Nanobody recognition of an SH3 domain-containing protein from Algimonas

The target is an SH3 domain-containing protein from Algimonas, or possibly one domain of it. Its site combines an exposed strand, a hydrophobic patch and a pair of acidic residues, with the N-terminal segment alongside.

Target sequence: MSSTQKLTLTATATLGGLYHVDADKTPSGFAVPRFVSLKFGKVNARTGPSRNHSIAYQYQRRGLPVIVVAETEMWRKVRDISGDEAWVRKPALSGEKFAVLTTEATLYAKPDASARSLARIEQGALVQLETCSSDGYCLIRTDNGIKGFTEKHALWGAQNID

Starting nanobody (VHH): QVKLEESGGGSVQAGGSLRLSCAASGHISSFVYMGWFRQVPGKEREGVARINRLANKLWYADSVRDRFTISQDNAKNTVYLQMNSLKLEDTAIYYCTLAQIDFLRGRIEDEVWGQGTQVTVSS

Structure prediction before any mutation:
């Protein structure tokens, strides 16, 4: 075990208990649940859907994927990779798709473990999610612009949750 | 084995500042949370500030929000607590902690604690 790079989390560990709402029944017109991402480098997460509710914690990671699990007109209840839920303002979220590596992983030239290795990606890295295929691979882009394929199960943010 | 070493405690007058440091040795990659608790003798231990290392998510107790800042230096496996505008009620032993999450049970497990460092605020 690489002791300096491993986390105990799996990509699916925090996805249980999601209640589905069809797009035509939500304030946003999008289905719940769904993955979204943080638009800003500082986002307050509150105990309820108003500015009068206390701040539970602050996110400091632009692009962090989160799951919208409930909505009001101007607020979104989000669940993060740690399983915590809190309310953020609608404008603090983006539809851009990102994922976090839950383990160290290899970036491949093709969606195939026998393909040429392009890079190693560290646990906890944030990547842009392009597409995922039924064969269990996703095309991702690193923050320095390298595109390649890695296994879907290593990516929190890539799961089919609807 | 993971070990935590706190430093930076001491005495300061009210309104002053201190910076606590906590250096971790060993393999800490499986620990999601790093943070600070404090304890006044005869009272229950209370959380002060915490970083979730996966989300870079910062939590503060209401009593210290806007006065204390938690930060980390991953290259040094060190977490810091910058304490400004100190009050008499901030006097306590401050403990650095690491913790894992047991996602099967949905709770924090396997906490590691430092020995603590005394912070004393005087008028």
């Amino acid at each position: 075990m690489s002791s300096t790079q491993k986390l105990t989390l799996t990509a699916t560990a925090t996805l249980g208990g999601l209640y589905h709402v069809d797009a035509d029944k939500t304030p946003s017109g999008f289905a719940v649940p769904r993955f979204v991402s943080l638009k800003f480098g500082k986002v307050n997460a509150r105990t309820g859907p108003s500015r009068n509710h206390s701040i539970a914690y602050q996110y400091q990671r632009r692009g962090l994927p989160v799951i919208v699990v409930a909505e009001t007109e101007m607020w979104r209840k989000v669940r993060d990779i740690s399983g915590d839920e809190a309310w953020v303002r609608k404008p603090a979220l983006s539809g851009e798709k990102f994922a976090v590596l839950t383990t160290e992983a290899t970036l491949y030239a093709k969606p195939d473990a026998s393909a040429r290795s392009l890079a190693r990606i560290e646990q906890g890295a944030l990547v842009q999610l392009e597409t995922c295929s039924s064969d269990g691979y996703c095309l991702i882009r690193t923050d320095n612009g390298i595109k390649g394929f890695t296994e879907k199960h290593a990516l929190w943010g890539a799961q089919n949750i609807d | 084995q993971v070990k935590l070493e706190e430093s930076g405690g001491g005495s300061v007058q009210a309104g002053g500042s201190l910076r606590l440091s906590c250096a971790a040795s060993g393999h800490i990659s499986s620990f999601v949370y790093m943070g600070w608790f404090r304890q006044v003798p005869g009272k229950e231990r209370e959380g002060v500030a915490r970083i979730n290392r996966l989300a870079n998510k910062l939590w503060y107790a209401d009593s210290v929000r806007d006065r204390f800042t938690i930060s980390q230096d991953n290259a040094k496996n060190t977490v810091y607590l910058q304490m400004n505008s100190l009050k008499l009620e901030d006097t306590a032993i401050y403990y650095c902690t690491l913790a894992q999450i047991d996602f099967l049970r949905g709770r924090i497990e396997d906490e590691v604690w430092g020995q603590g460092t005394q912070v004393t605020v005087s008028s």

Numbering is sequential along each chain and follows no antibody scheme. All structures and outcomes here are a prediction model's view of the interface, not laboratory measurements.

The starting binder relies mainly on its CDR2 loop. Its Asn56 and Leu58 pair backbone to backbone with target Gln60 and Gln58, while its Lys57 lies against target Tyr57 and Tyr59 and forms salt bridges with target Asp80 and Asp84. Binder Leu54 meets target Leu7 and Ile81, and Phe103 in CDR3 meets target Leu9 and Ser82. Each trial makes substitutions in the baseline, the best binder so far, and is compared with it.

Trial 1. Ala55Leu gives a large predicted gain and becomes the baseline. The alanine in CDR2 touched target Leu64, whereas leucine reaches Ile81 in a shifted pose, plausibly burying more hydrophobic surface. Binder Lys57 takes over from Asn52 in hydrogen bonding to target Ser82, and binder Ser29 and Arg65 pick up target Ser3 and Ile55.

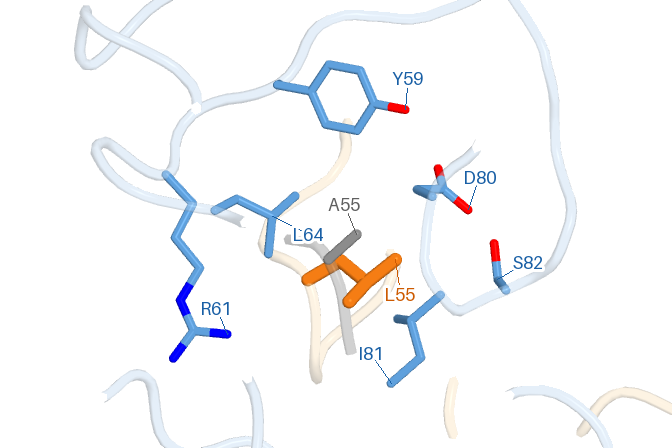
Ala55Leu near target Leu64, Asp80 and Ile81, with the old side chain gray, the new one orange and target residues blue. Dashes in these pictures mark polar contacts in a single prediction; the text follows the consensus of the predictions, so the two can differ.

Trial 2. Ser30Ile + Tyr33Ala + Phe103Trp + Ile108Val improves predicted binding, and all four are carried forward. Binder Phe103 had come to rest on target Lys6; as the pose shifts, the larger tryptophan spreads over target Thr10, Ala11, Ile81, Thr102 and Trp156. In CDR1, position 30 trades a glancing contact with target Ser3 for packing against Gly124, while binder positions 33 and 108 make no lasting contact. The broad indole is a likely contributor, but its effect is not isolated.

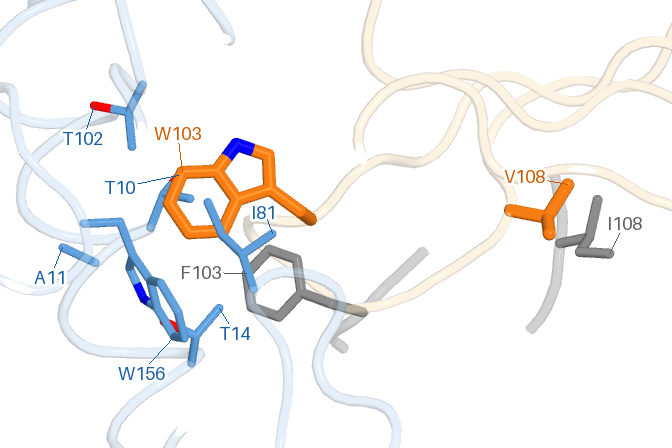
Phe103Trp + Ile108Val with target Ile81, Thr102 and Trp156, the old binder overlaid on the new pose.

Trial 3. Leu55Tyr + Asn56Ser underperforms in silico. Tyrosine retains leucine's target partners, now Leu64, Asp80 and Ile81, adding Tyr59 and a hydrogen bond to the Ile81 backbone. Serine preserves the backbone pairing with target Gln60 but lacks asparagine's additional hydrogen bond to it. That missing bond or the ring's bulk may outweigh the new contacts.

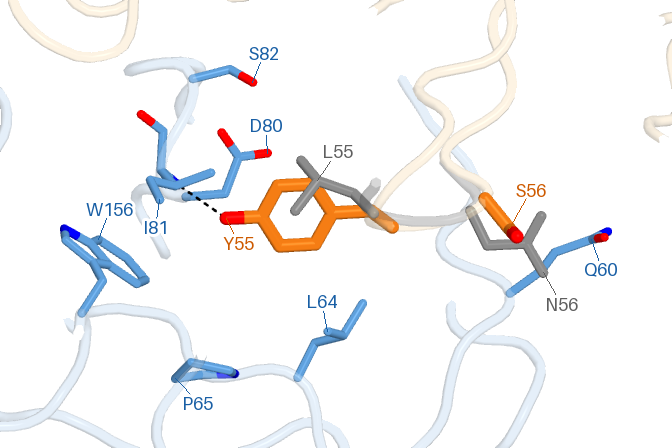
Leu55Tyr + Asn56Ser beside target Gln60, Leu64 and Ile81.

Trial 4. With Leu55Phe alone, predicted affinity falls sharply. The ring still meets target Leu64 and Ile81, but exchanges Asp80 for Ser82 as the pose shifts. Both side chains are hydrophobic, so shape is the probable cause: the patch seems to accommodate branched leucine better than a rigid ring.

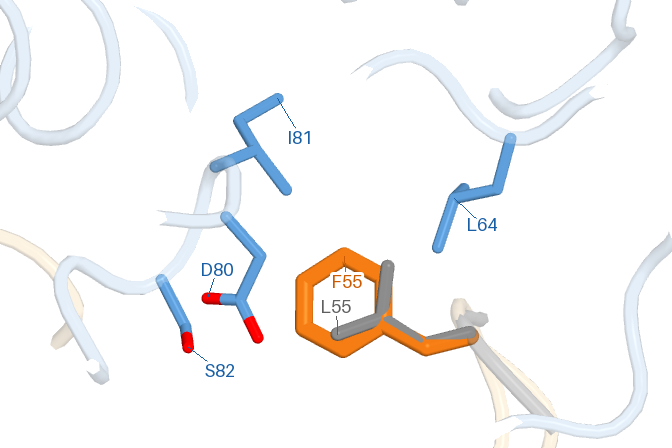
Leu55Phe among target Leu64, Asp80, Ile81 and Ser82.

Trial 5. Leu54Ile + Leu58Asp is far less likely to bind, by the model, which cannot place it reliably. In the baseline, binder Leu54 touches target Gly124 and bonds through its backbone to target Arg61, while binder Leu58 lies against target Gln60. Aspartate favors strands poorly and might weaken the backbone pairing, though isoleucine's different branching could also matter.

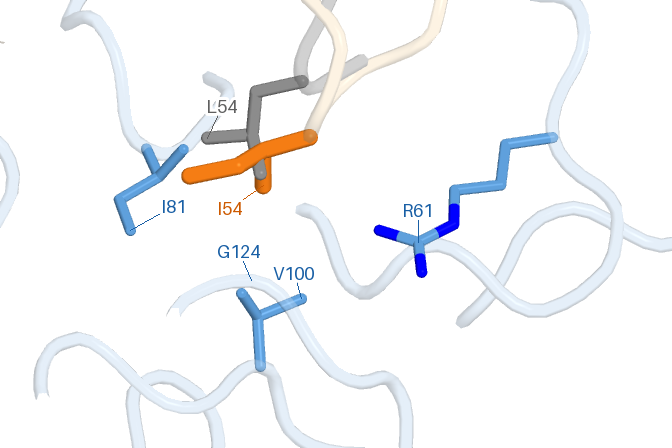
Leu54Ile near target Arg61, Ile81, Val100 and Gly124.

Trial 6. Ile30Asn + Leu55His + Leu58Tyr + Gly106Leu brings a large predicted loss. The first three replace aliphatic side chains that met target Gly124, the Leu64 and Ile81 patch, and Gln60, respectively; binder Gly106 had no regular partner. Greater polarity may suit these surfaces poorly, but the pose is too uncertain to identify a cause.

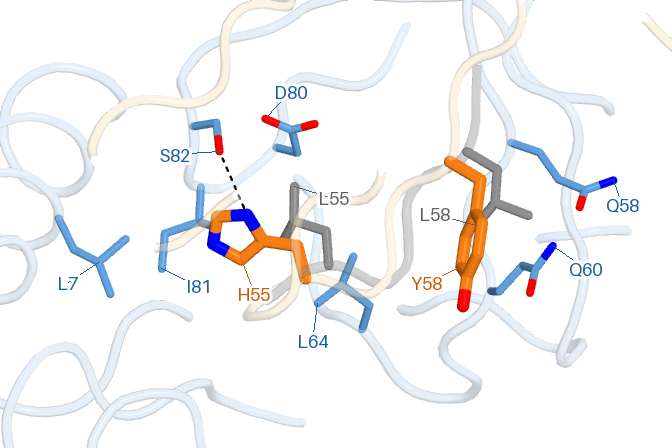
Leu55His + Leu58Tyr with target Gln58, Gln60, Leu64 and Ile81.

Trial 7. Phe31Ile + Leu55Phe + Leu58Val + Gly106Pro reduces predicted binding. Binder Phe55 retains only target Ile81, and valine maintains the strand pairing without covering target Gln60. In the shifted pose, binder residue 31 moves from target Gln123 to Leu7, the proline finds no partner, and binder Trp103 leaves target Ile81 and Thr102. Thinner packing could explain the loss, which is nevertheless smaller than with Leu55Phe alone.

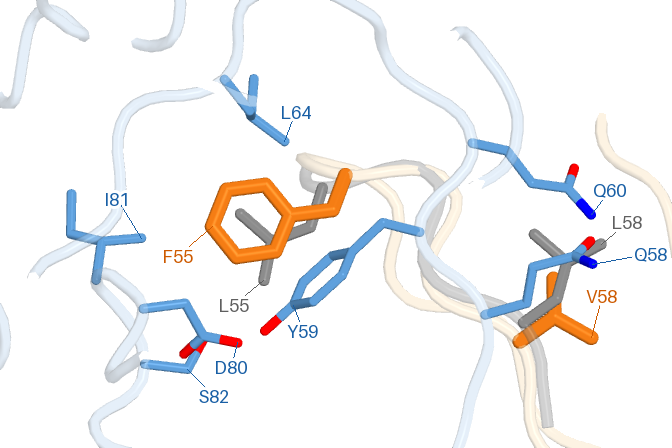
Leu55Phe + Leu58Val beside target Gln58, Gln60 and Ile81.

Trial 8. For Leu55His + Lys57Arg + Leu58Lys + Leu104Phe, predicted affinity falls steeply. No dependable pose emerges. Binder Leu104 only grazed target Thr10 and Ala13, so suspicion rests on CDR2, where two packing leucines become polar. Arginine conserves the charge at binder position 57, but may fit differently between the target's tyrosines and aspartates.

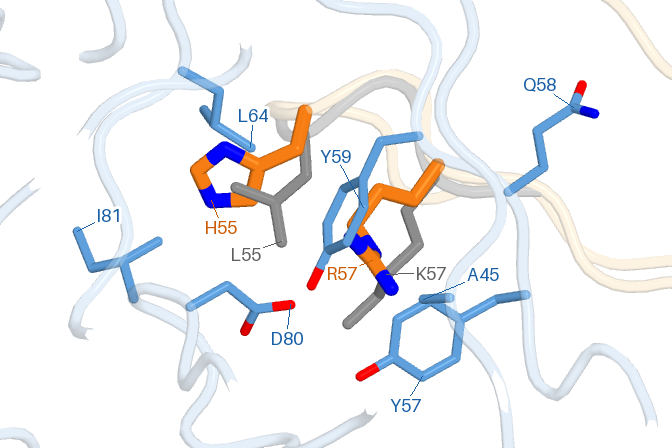
Lys57Arg + Leu55His overlaid on the baseline pose, near target Tyr57, Tyr59, Leu64 and Asp80.

Trial 9. Phe31Met leaves predicted binding essentially unchanged, and the baseline stays. Despite a shift in pose, methionine rests against target Gln123 as phenylalanine did, suggesting that this CDR1 contact needs no aromatic ring.

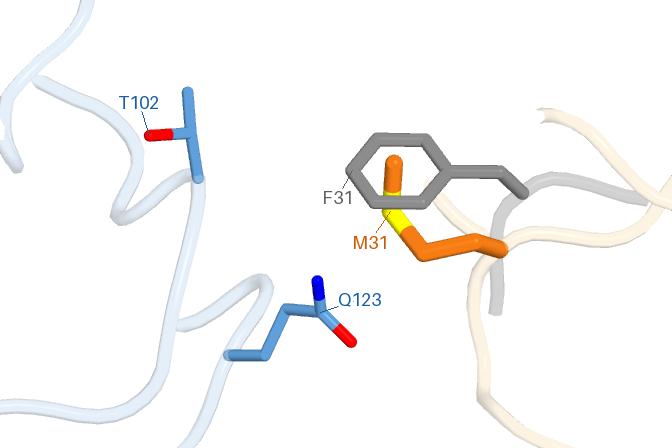
Phe31Met beside target Thr102 and Gln123.

Trial 10. Leu55Glu + Lys57Gly greatly reduces predicted binding. Glycine gives up all of lysine's contacts, including the salt bridges to target Asp80 and Asp84. The binder adopts a different pose, with glutamate leaving the hydrophobic patch to hydrogen bond to the backbone of target Arg62. Removing a positive charge and adding a negative one probably makes the loop a poor match for the acidic pair.

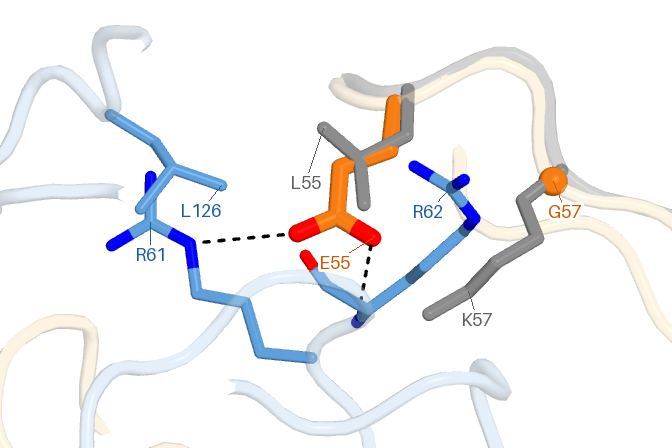
Leu55Glu + Lys57Gly with target Arg61, Arg62 and Leu126, the old binder overlaid on the new pose.

Trial 11. Leu58Thr + Leu104Val produces a predicted loss. The pose shifts, and threonine keeps the backbone pairing with target Gln58 while replacing leucine's packing against target Gln60 with a hydrogen bond. Valine settles on target Thr10, previously only brushed. An exposed hydrogen bond competes with water and may not repay the lost packing, although either substitution could be responsible.

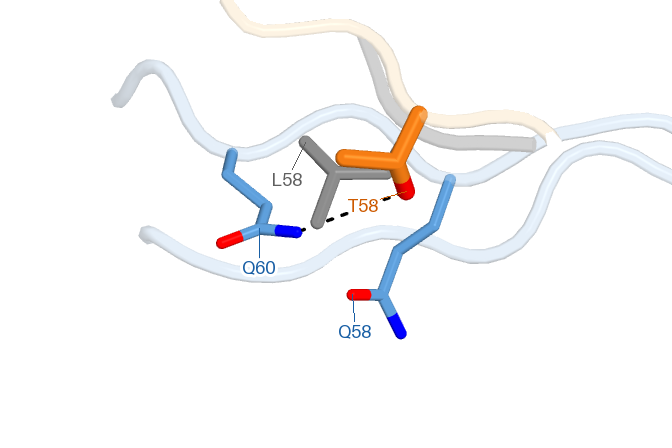
Leu58Thr alongside target Gln58 and Gln60.

Trial 12. Asn52Gly + Leu55Ser performs about as well as the baseline in silico and is not retained. Glycine removes a marginal contact with target Ser82, and serine holds only target Leu64. As the pose shifts, binder Leu54 moves from target Gly124 onto Ile81, perhaps covering for the missing leucine. A small residue at binder position 55 is thus tolerated in this combination.

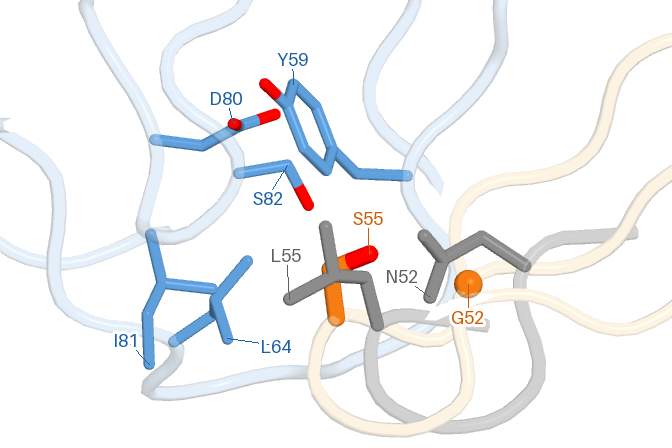
Asn52Gly + Leu55Ser near target Leu64, Ile81 and Ser82.

Trial 13. Leu54Asp + Lys57Leu underperforms by a wide margin in silico. The model finds no trustworthy placement. Leucine cannot reproduce lysine's salt bridges to target Asp80 and Asp84, and aspartate brings charge to a position that packed against target Gly124. Either could be costly, and the result agrees with trial 10 in pointing to the lysine.

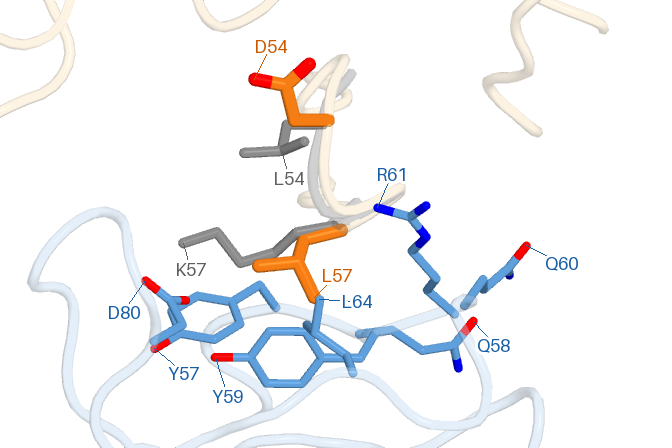
Leu54Asp + Lys57Leu overlaid on the baseline pose, near target Tyr57, Tyr59, Arg61 and Asp80.

Trial 14. With Phe31Leu + Gln100Glu, predicted affinity rises, giving a new baseline. Binder residue 31 leaves target Gln123 for Ser3, Lys6 and Leu7. In CDR3, Glu100 forms a salt bridge with target Lys6 where glutamine had no stable contact, and binder Glu109 joins it in the shifted pose. Engaging the N-terminal segment appears to outweigh the withdrawal of binder Trp103 from target Ile81 and Thr102.

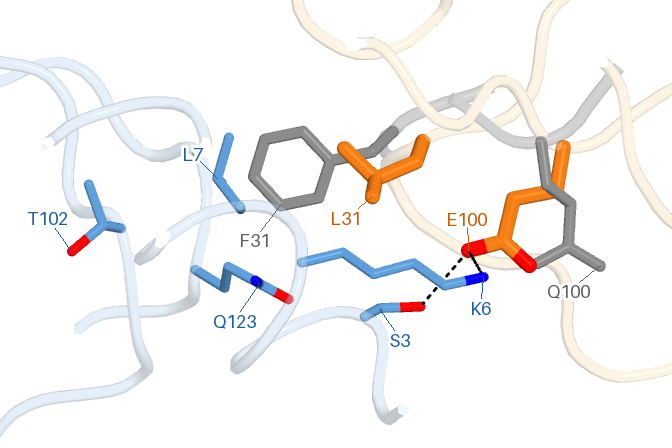
Phe31Leu + Gln100Glu with target Ser3, Lys6, Leu7 and Gln123.

Trial 15. Leu31Gly + Glu109Asp is less likely to bind, by the model. Glycine loses leucine's packing against target Ser3, Lys6 and Leu7. Aspartate keeps glutamate's charge but loses its bridge to target Lys6, perhaps because it is one methylene shorter. Both changes loosen the hold on the N-terminal segment, and their costs cannot be separated.

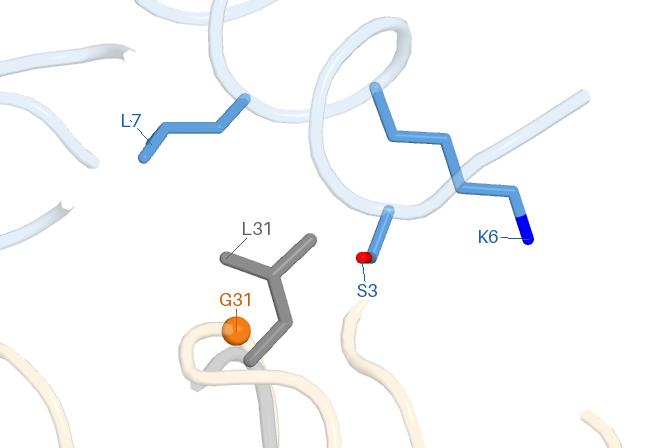
Leu31Gly beside target Ser3, Lys6 and Leu7.

Trial 16. Leu54Trp + Glu100His lowers predicted affinity. Tryptophan adds target Ile81 and Val100 to leucine's contacts, but histidine only skims target Lys6, where glutamate made a salt bridge. Binder Leu31 also loses target Lys6, and binder Leu55 loses target Asp80. The missing charge pair or crowding by the indole may account for the result.

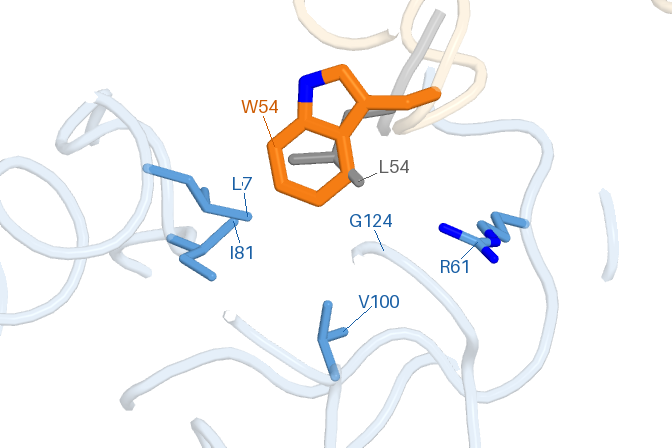
Leu54Trp among target Leu7, Arg61, Ile81, Val100 and Gly124.

Trial 17. Asn52Thr + Arg53Ile outperforms the baseline in silico and is kept. Neither CDR2 position has a persistent target contact before or after. The pose shifts, bringing binder Ile30 onto target Thr102 and moving binder Leu31 from the N-terminal segment to target Ile81 and Ser82. The contacts do not directly explain the gain, which may reflect altered loop shape.

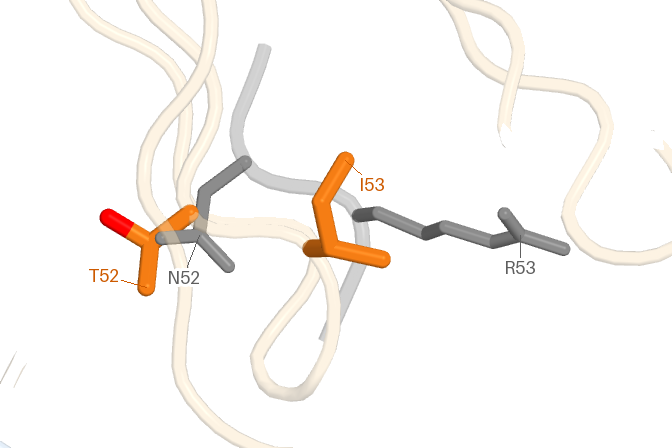
Asn52Thr + Arg53Ile, with no target residue close enough to be drawn.

The design from trial 17 is the best overall, with a confidently modelled interface and a large predicted gain over the start. It carries Ser30Ile + Phe31Leu + Tyr33Ala + Asn52Thr + Arg53Ile + Ala55Leu + Gln100Glu + Phe103Trp + Ile108Val.

Final nanobody: QVKLEESGGGSVQAGGSLRLSCAASGHISILVAMGWFRQVPGKEREGVARITILLNKLWYADSVRDRFTISQDNAKNTVYLQMNSLKLEDTAIYYCTLAEIDWLRGRVEDEVWGQGTQVTVSS

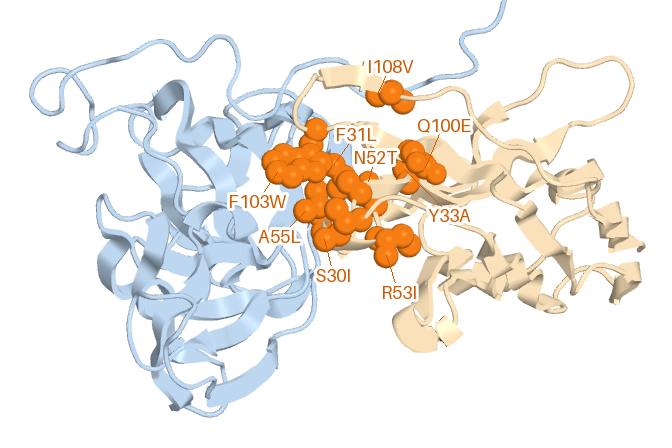
The final complex, with the target pale blue, the binder pale orange and side chains that differ from the start as orange spheres.

The predictions favor a binder anchored by CDR2 positions 54 to 58. Binder Asn56 and Leu58 pair with the target strand at Gln60 and Gln58, their side chains adding a hydrogen bond and packing. Binder Lys57 offers a long hydrocarbon stem to target Tyr57 and Tyr59 and a positive tip to Asp80 and Asp84. Leucines at binder positions 54 and 55 cover the patch around target Leu64, Ile81 and Val100, although serine at 55 is tolerated alongside Gly52.

Around this core, the favored design has aliphatic residues at binder positions 30 and 31, and Trp103 lying against target Thr14, Ile81, Thr102 and Trp156. Salt bridges to target Lys6 accompany one predicted gain but are not among the final contacts, so they appear optional. The predictions argue against rings at binder position 55, acidic residues at 54, 55 or 58, and replacing Lys57 or Leu58, though of these only Leu55Phe is tested on its own.